Student: Which surface of the target does this nanobody cover?

Tutor: The target is a Pediococcus monooxygenase, possibly just one domain of it. The covered patch takes in a strand and the loop that follows it, a helical face, and another loop beyond the helix, with a mix of aromatic, polar and acidic groups. The structures and binding effects described here, however believable, are computed rather than measured.

Student: Here is the target sequence: MTRNLISSFGSKSILESIKKKNSDRKMIILSNTSENDSFQLVDFSDRENIFQSPNRYQVLFESGFSITGNLFRFDFFELSDDSLKAFDQKIQNWANSNADSYDLQNSFLLNPLDGKPSNRALLTIWNQESNRSTFEVRDLQNIIAPYTNQNYFRTIYQVVN

And here is the starting nanobody: EVQLVESGGGLVQPGRSLTLSCAASGFTVSTATMGWYRQAPGKQRELVAAILYRKTEYADSVKGRFTISRDNAKNSIYLQMNSLRPEDTALYYCAARLPYTLSRDYWGQGTQVTVSS

Folding the sequences together gives this model.
Amino acid sequence: MTRNLISSFGSKSILESIKKKNSDRKMIILSNTSENDSFQLVDFSDRENIFQSPNRYQVLFESGFSITGNLFRFDFFELSDDSLKAFDQKIQNWANSNADSYDLQNSFLLNPLDGKPSNRALLTIWNQESNRSTFEVRDLQNIIAPYTNQNYFRTIYQVVN
Amino acid sequence: EVQLVESGGGLVQPGRSLTLSCAASGFTVSTATMGWYRQAPGKQRELVAAILYRKTEYADSVKGRFTISRDNAKNSIYLQMNSLRPEDTALYYCAARLPYTLSRDYWGQGTQVTVSS
């Protein structure tokens, strides 16, 4: 059965209201570290969509199970059909090699459903306040580097307390 | 071929304890994401507990009462269920997610736990 992950952008107050009204769901409000007043609510419940303007993702791979962490990193890729299998395997190999890491809590390899089937997103969840200084992040950067030369985008979020 | 076999379910009184077991074959539990799920009649299947290496997670409703554990030598996982309540009544499943396998979960057939006076 294919698992889905769904999110929505919005103002902090609107997203807090949605989260409060749906307290039985596994939802986390994220604040963009590079843009003021930019928030995303992510629903990890694998339940029906409750958002008016959802971002939908098919979960291709999950390395762990926890969503508790300080830093949520999204990497977005536009890949060719020929490179998909190699890319997916490299991400899985990296995630599995780091599955016992204290700093890396979880990884999700995602197919964003609002684009081409060859699109990928990588969501990684970290315990560190900054993910730039850990060895696992540096290894990830080396692995994804061949795939970041066109239409690549990275966004880092902190959990809203 | 991957197989997961649950055992240890039964009828128990509220406040009592029960231990579920899941014997795995066809892969090594030590590197897999292992979990216990449950499904009550008319409800969706929900995660109860998960383990990967030293990392564990529990549903809020069972924290402090249930403990997941792994025995690598027996290639098995367990769920110790203490202070059982009627709302814990469900069919309990063992599940595995293997490394290096995309979007594939393996499931046991389930073992029934009924908590009733």

Numbering runs sequentially along each chain, with no antibody scheme, and each candidate is compared with the incumbent, the best design so far. What does K55H in the binder's CDR2 do?

Tutor: It scores below the incumbent. K55 lies against target D100 and hydrogen bonds to the backbone of A99, S101 and L104 in the same loop. With histidine, the binder cannot be placed reliably. Lysine's long reach and terminal amine probably suit these backbone carbonyls better than a short ring does.

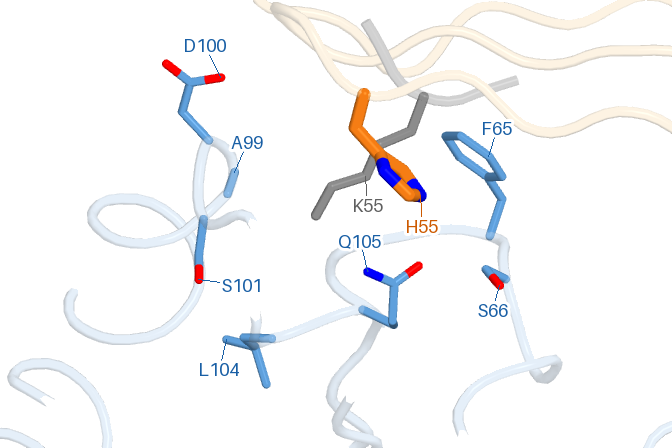
K55H beside target A99, D100, S101 and L104, with the old side chain in gray, the new one in orange and target residues in blue. Dashes in these pictures mark polar contacts in a single prediction; the text counts only contacts that most of the models share.

Student: And E57D, which shortens an acid in CDR2?

Tutor: The two designs score about level, so E57 stays. Glutamate touches target F65 and S66, whereas aspartate reaches only F65. Elsewhere, binder T33 gains contact with F65, while binder L102 leaves target F61 and binder S103 loses its main-chain hydrogen bond with target L60.

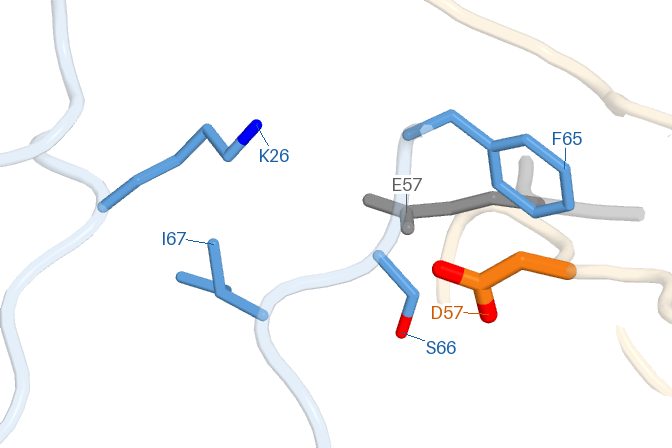
E57D near target F65 and S66.

Student: What about Y100M in CDR3?

Tutor: That candidate scores below the incumbent. Binder Y100 rests against target N93 and N96 on the helical side of the site, and the methionine version has no dependable placement. A nonpolar side chain may be a poor partner for those amides.

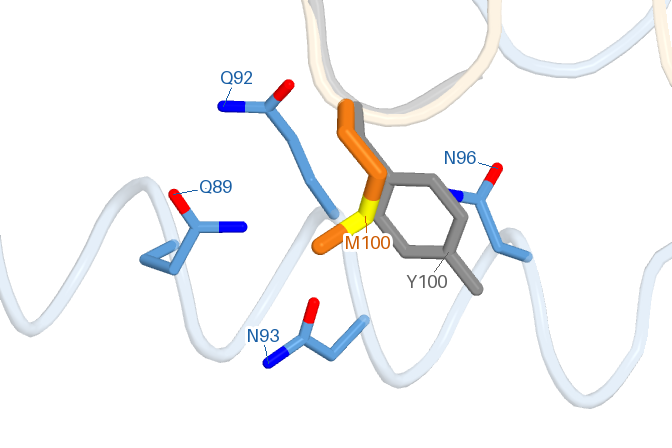
Y100M near target Q92, N93 and N96.

Student: Back in CDR2, how does K55Y fare?

Tutor: It scores below the incumbent, with a complex too uncertain to read. Tyrosine, like histidine, presumably cannot reproduce lysine's hydrogen bonds to the target loop's backbone. K55 stays.

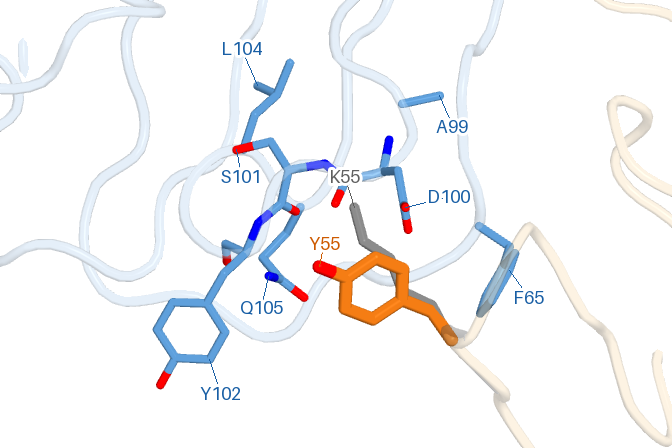
K55Y laid onto the earlier design's pose, near target A99, D100, S101 and L104.

Student: What if the binder carries Y100N?

Tutor: Then it scores roughly even with the incumbent, and Y100 is retained. Asparagine trades the ring's packing for a hydrogen bond to target N96. Taken with methionine, this suggests that a polar group matters more here than bulk.

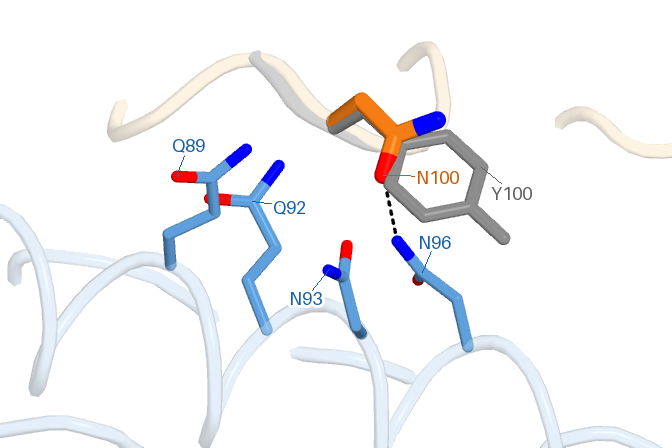
Y100N near target Q92, N93 and N96.

Student: How about L102Y, further along CDR3?

Tutor: It scores far above the incumbent and takes its place. Leucine touched target F61 and Q92. Tyrosine instead lies against L60 on the strand and D88 on the helix, hydrogen bonding to D88. Binder T101 also gains a backbone hydrogen bond to target Q92, and binder S103 settles against target V59 and L60. A ring tipped with a hydroxyl seems suited to a spot that is greasy on one side and acidic on the other.

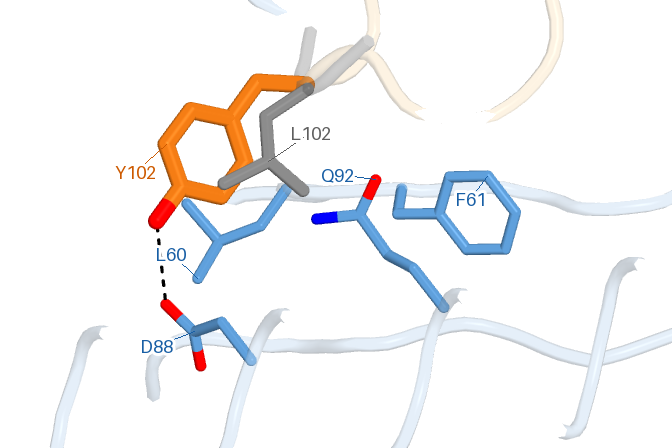
L102Y among target L60, F61, D88 and Q92.

Student: With Y102 carried forward, what does R54W in CDR2 do?

Tutor: This replacement scores far below the incumbent. Binder R54 forms a salt bridge with target D100, which neutral tryptophan cannot make, and no trustworthy arrangement emerges for the candidate. Either lost charge or added bulk could be responsible.

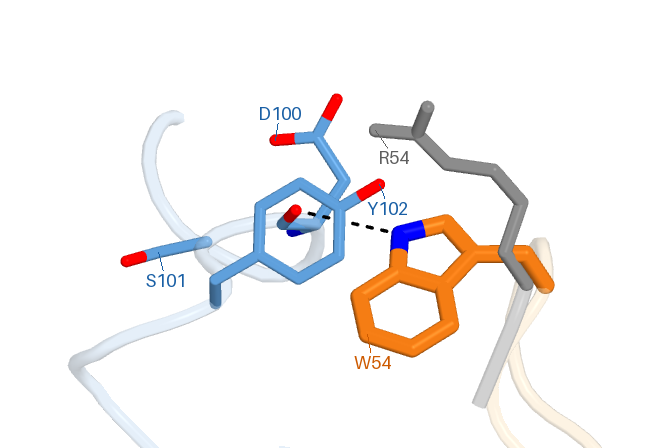
R54W near target D100, S101 and Y102.

Student: And S103T, adding a methyl group in CDR3?

Tutor: It scores below the incumbent. Threonine keeps serine's packing with target V59 and L60 and the main-chain hydrogen bond with L60. It even adds contact with target F61 and a hydrogen bond to the V59 backbone, so the contacts do not explain the drop.

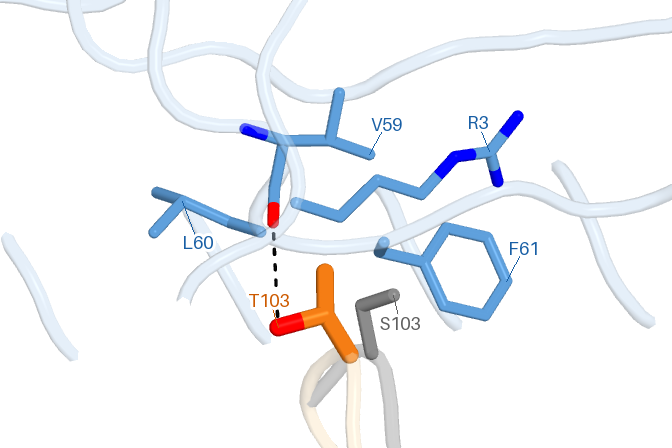
S103T beside target V59, L60 and F61.

Student: What about removing the hydroxyl with S103A?

Tutor: Alanine scores about level, so serine remains. The packing with target V59 and L60 and the main-chain bond survive, although binder R97 loses its packing against target E62. The hydroxyl appears dispensable, as expected if the hydrogen bond runs between backbones.

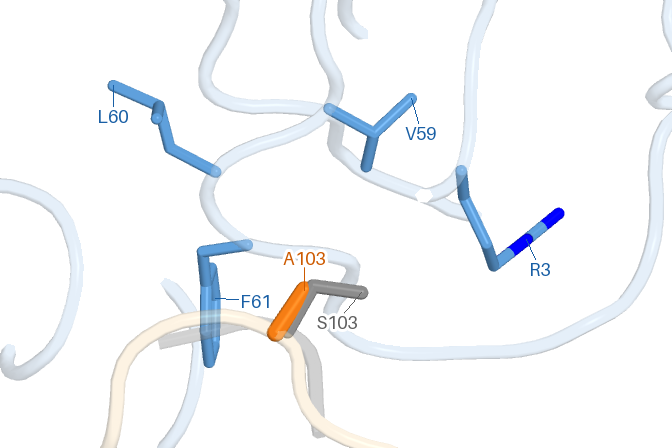
S103A beside target V59, L60 and F61.

Student: How does Y102K in the binder compare?

Tutor: It scores far below the incumbent. It removes the ring that touches target L60 and D88, along with the hydroxyl bonded to D88, and leaves the binder's position uncertain. Lysine could in principle pair with that aspartate, so the result suggests that charge cannot stand in for the ring's shape and packing.

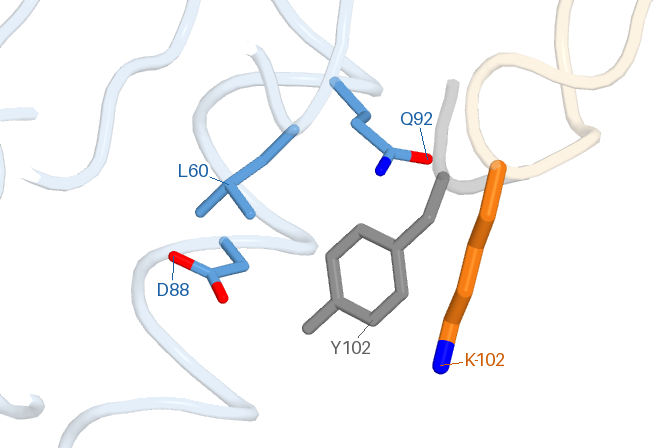
Y102K near target L60, D88 and Q92.

Student: What happens with T56V in CDR2?

Tutor: It scores on a par with the incumbent and is not kept. Threonine and valine both only graze target F65. The backbone hydrogen bond from binder T101 to target Q92 disappears, at no evident cost.

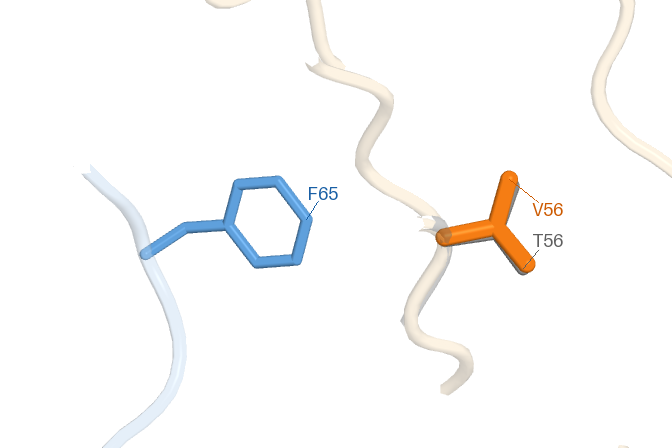
T56V near target F65.

Student: And R54L, in the same loop?

Tutor: That scores far below the incumbent, with no reliable picture of the complex. Leucine is much smaller than tryptophan, yet both give up the salt bridge to target D100. Losing arginine's charged group is therefore the likelier shared cause.

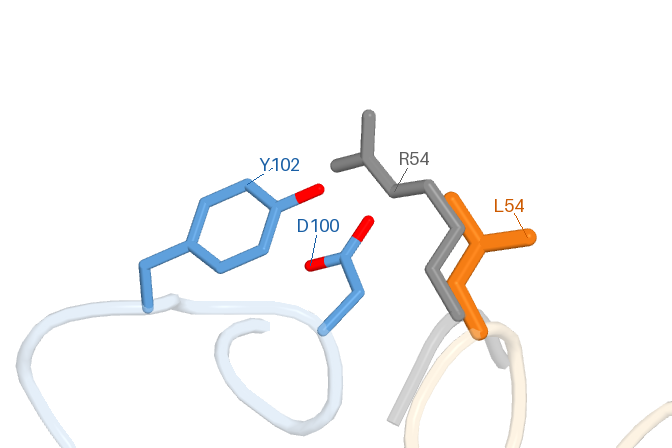
R54L near target D100 and Y102.

Student: Over in CDR1, what does T33V do?

Tutor: It scores above the incumbent and is carried forward with Y102. Threonine touches target F65, while valine touches both G64 and F65. Binder R54 and R97 gain hydrogen bonds to the backbone of target D100 and E62 respectively, though binder S103 loses contact with target V59. Swapping a hydroxyl for a methyl preserves the shape and probably gives the phenyl ring a more agreeable, nonpolar neighbor.

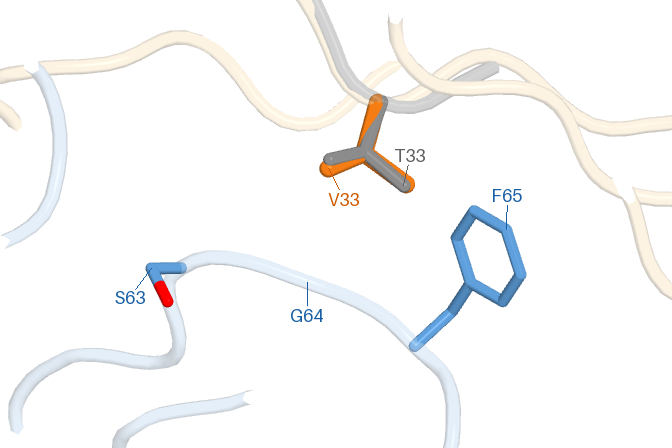
T33V beside target S63, G64 and F65.

Student: What about R97Y, at the start of CDR3?

Tutor: The candidate scores far below the incumbent. Binder R97 lies along target E62, forms a salt bridge with it, and hydrogen bonds to the backbone of E62 and G64. Tyrosine's contacts cannot be assigned with confidence. Arginine's network apparently outweighs any repulsion from the nearby target R3.

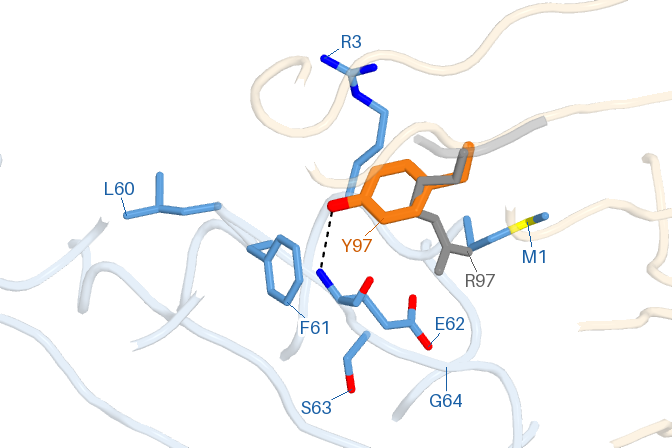
R97Y near target R3, E62 and G64.

Student: Does the longer side chain of T56M change anything in CDR2?

Tutor: It scores much the same as the incumbent, so T56 stays. Methionine, like threonine and valine, makes only glancing contact with target F65, which suggests that this position contributes little.

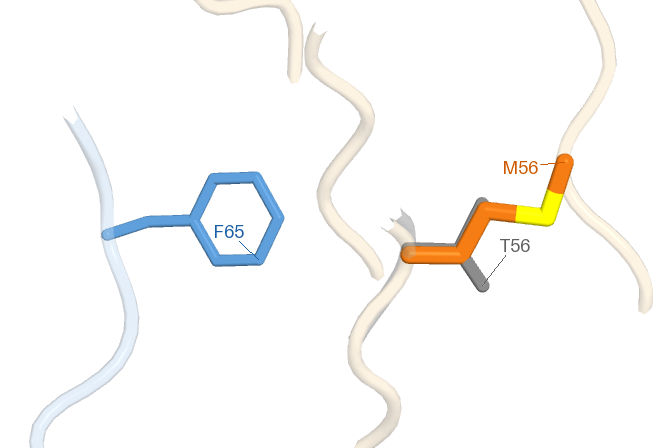
T56M near target F65.

Student: How does T101L in CDR3 fare?

Tutor: It scores above the incumbent and replaces it. Threonine only brushed target L60, F61 and Q92. Leucine sits against D88 and Q92 on the helix, with a backbone hydrogen bond to Q92, and probably benefits from covering the carbon portions of those polar side chains.

The neighboring contacts change too. Binder P99 gains a backbone hydrogen bond to target N96, which binder Y100 no longer touches. The main-chain bond with target L60 passes from binder S103 to binder Y102, and Y102 loses its hydrogen bond to target D88. That bond thus seems not to be essential.

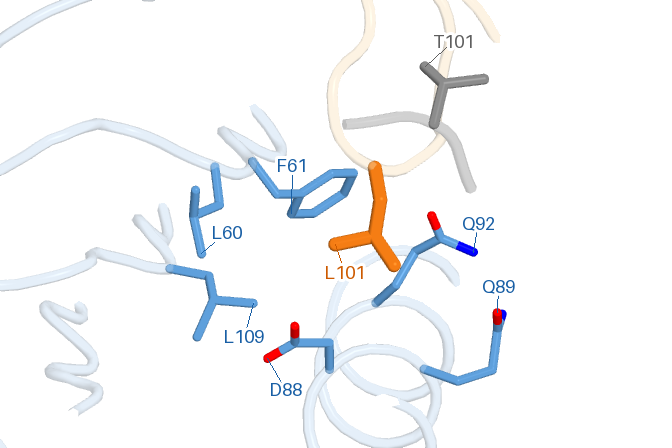
T101L among target L60, F61, D88 and Q92.

Student: Which design comes out best overall?

Tutor: The one carrying T33V/T101L/L102Y, which scores far above the start and has a confidently predicted interface. Its sequence is: EVQLVESGGGLVQPGRSLTLSCAASGFTVSTAVMGWYRQAPGKQRELVAAILYRKTEYADSVKGRFTISRDNAKNSIYLQMNSLRPEDTALYYCAARLPYLYSRDYWGQGTQVTVSS

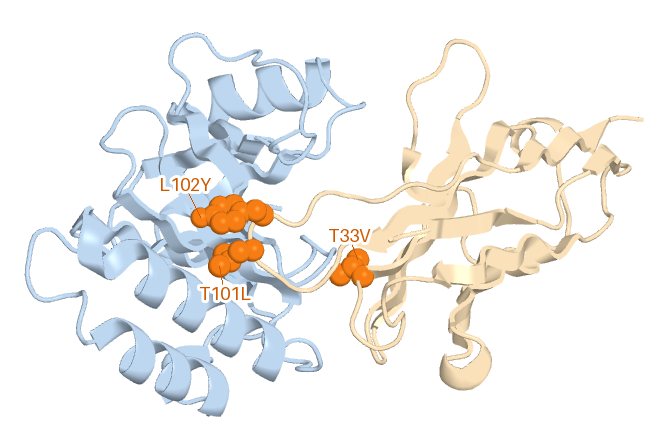
The whole final complex, with the target in pale blue, the binder in pale orange and the side chains of T33V/T101L/L102Y as orange spheres.

Student: So what does this target want from a binder?

Tutor: The predictions favor long, positive side chains at three binder positions: R54 facing target D100, R97 facing target E62, and K55 reaching the backbone of target A99, S101 and L104. They favor nonpolar cover for target F65 from binder V33, A50 and L52, with E57 alongside, and binder Y53 against target A99 and D100. In CDR3 they favor leucine at 101 against the helix and tyrosine at 102 against target L60, supported by backbone hydrogen bonds.

Binder position 56 looks tolerant. In the backgrounds where they appear, aspartate at 57, asparagine at 100 and alanine at 103 also make little difference. The predictions argue against neutral replacements for either arginine, rings at 55, methionine at 100, lysine at 102 and threonine at 103, even though that threonine makes more contacts.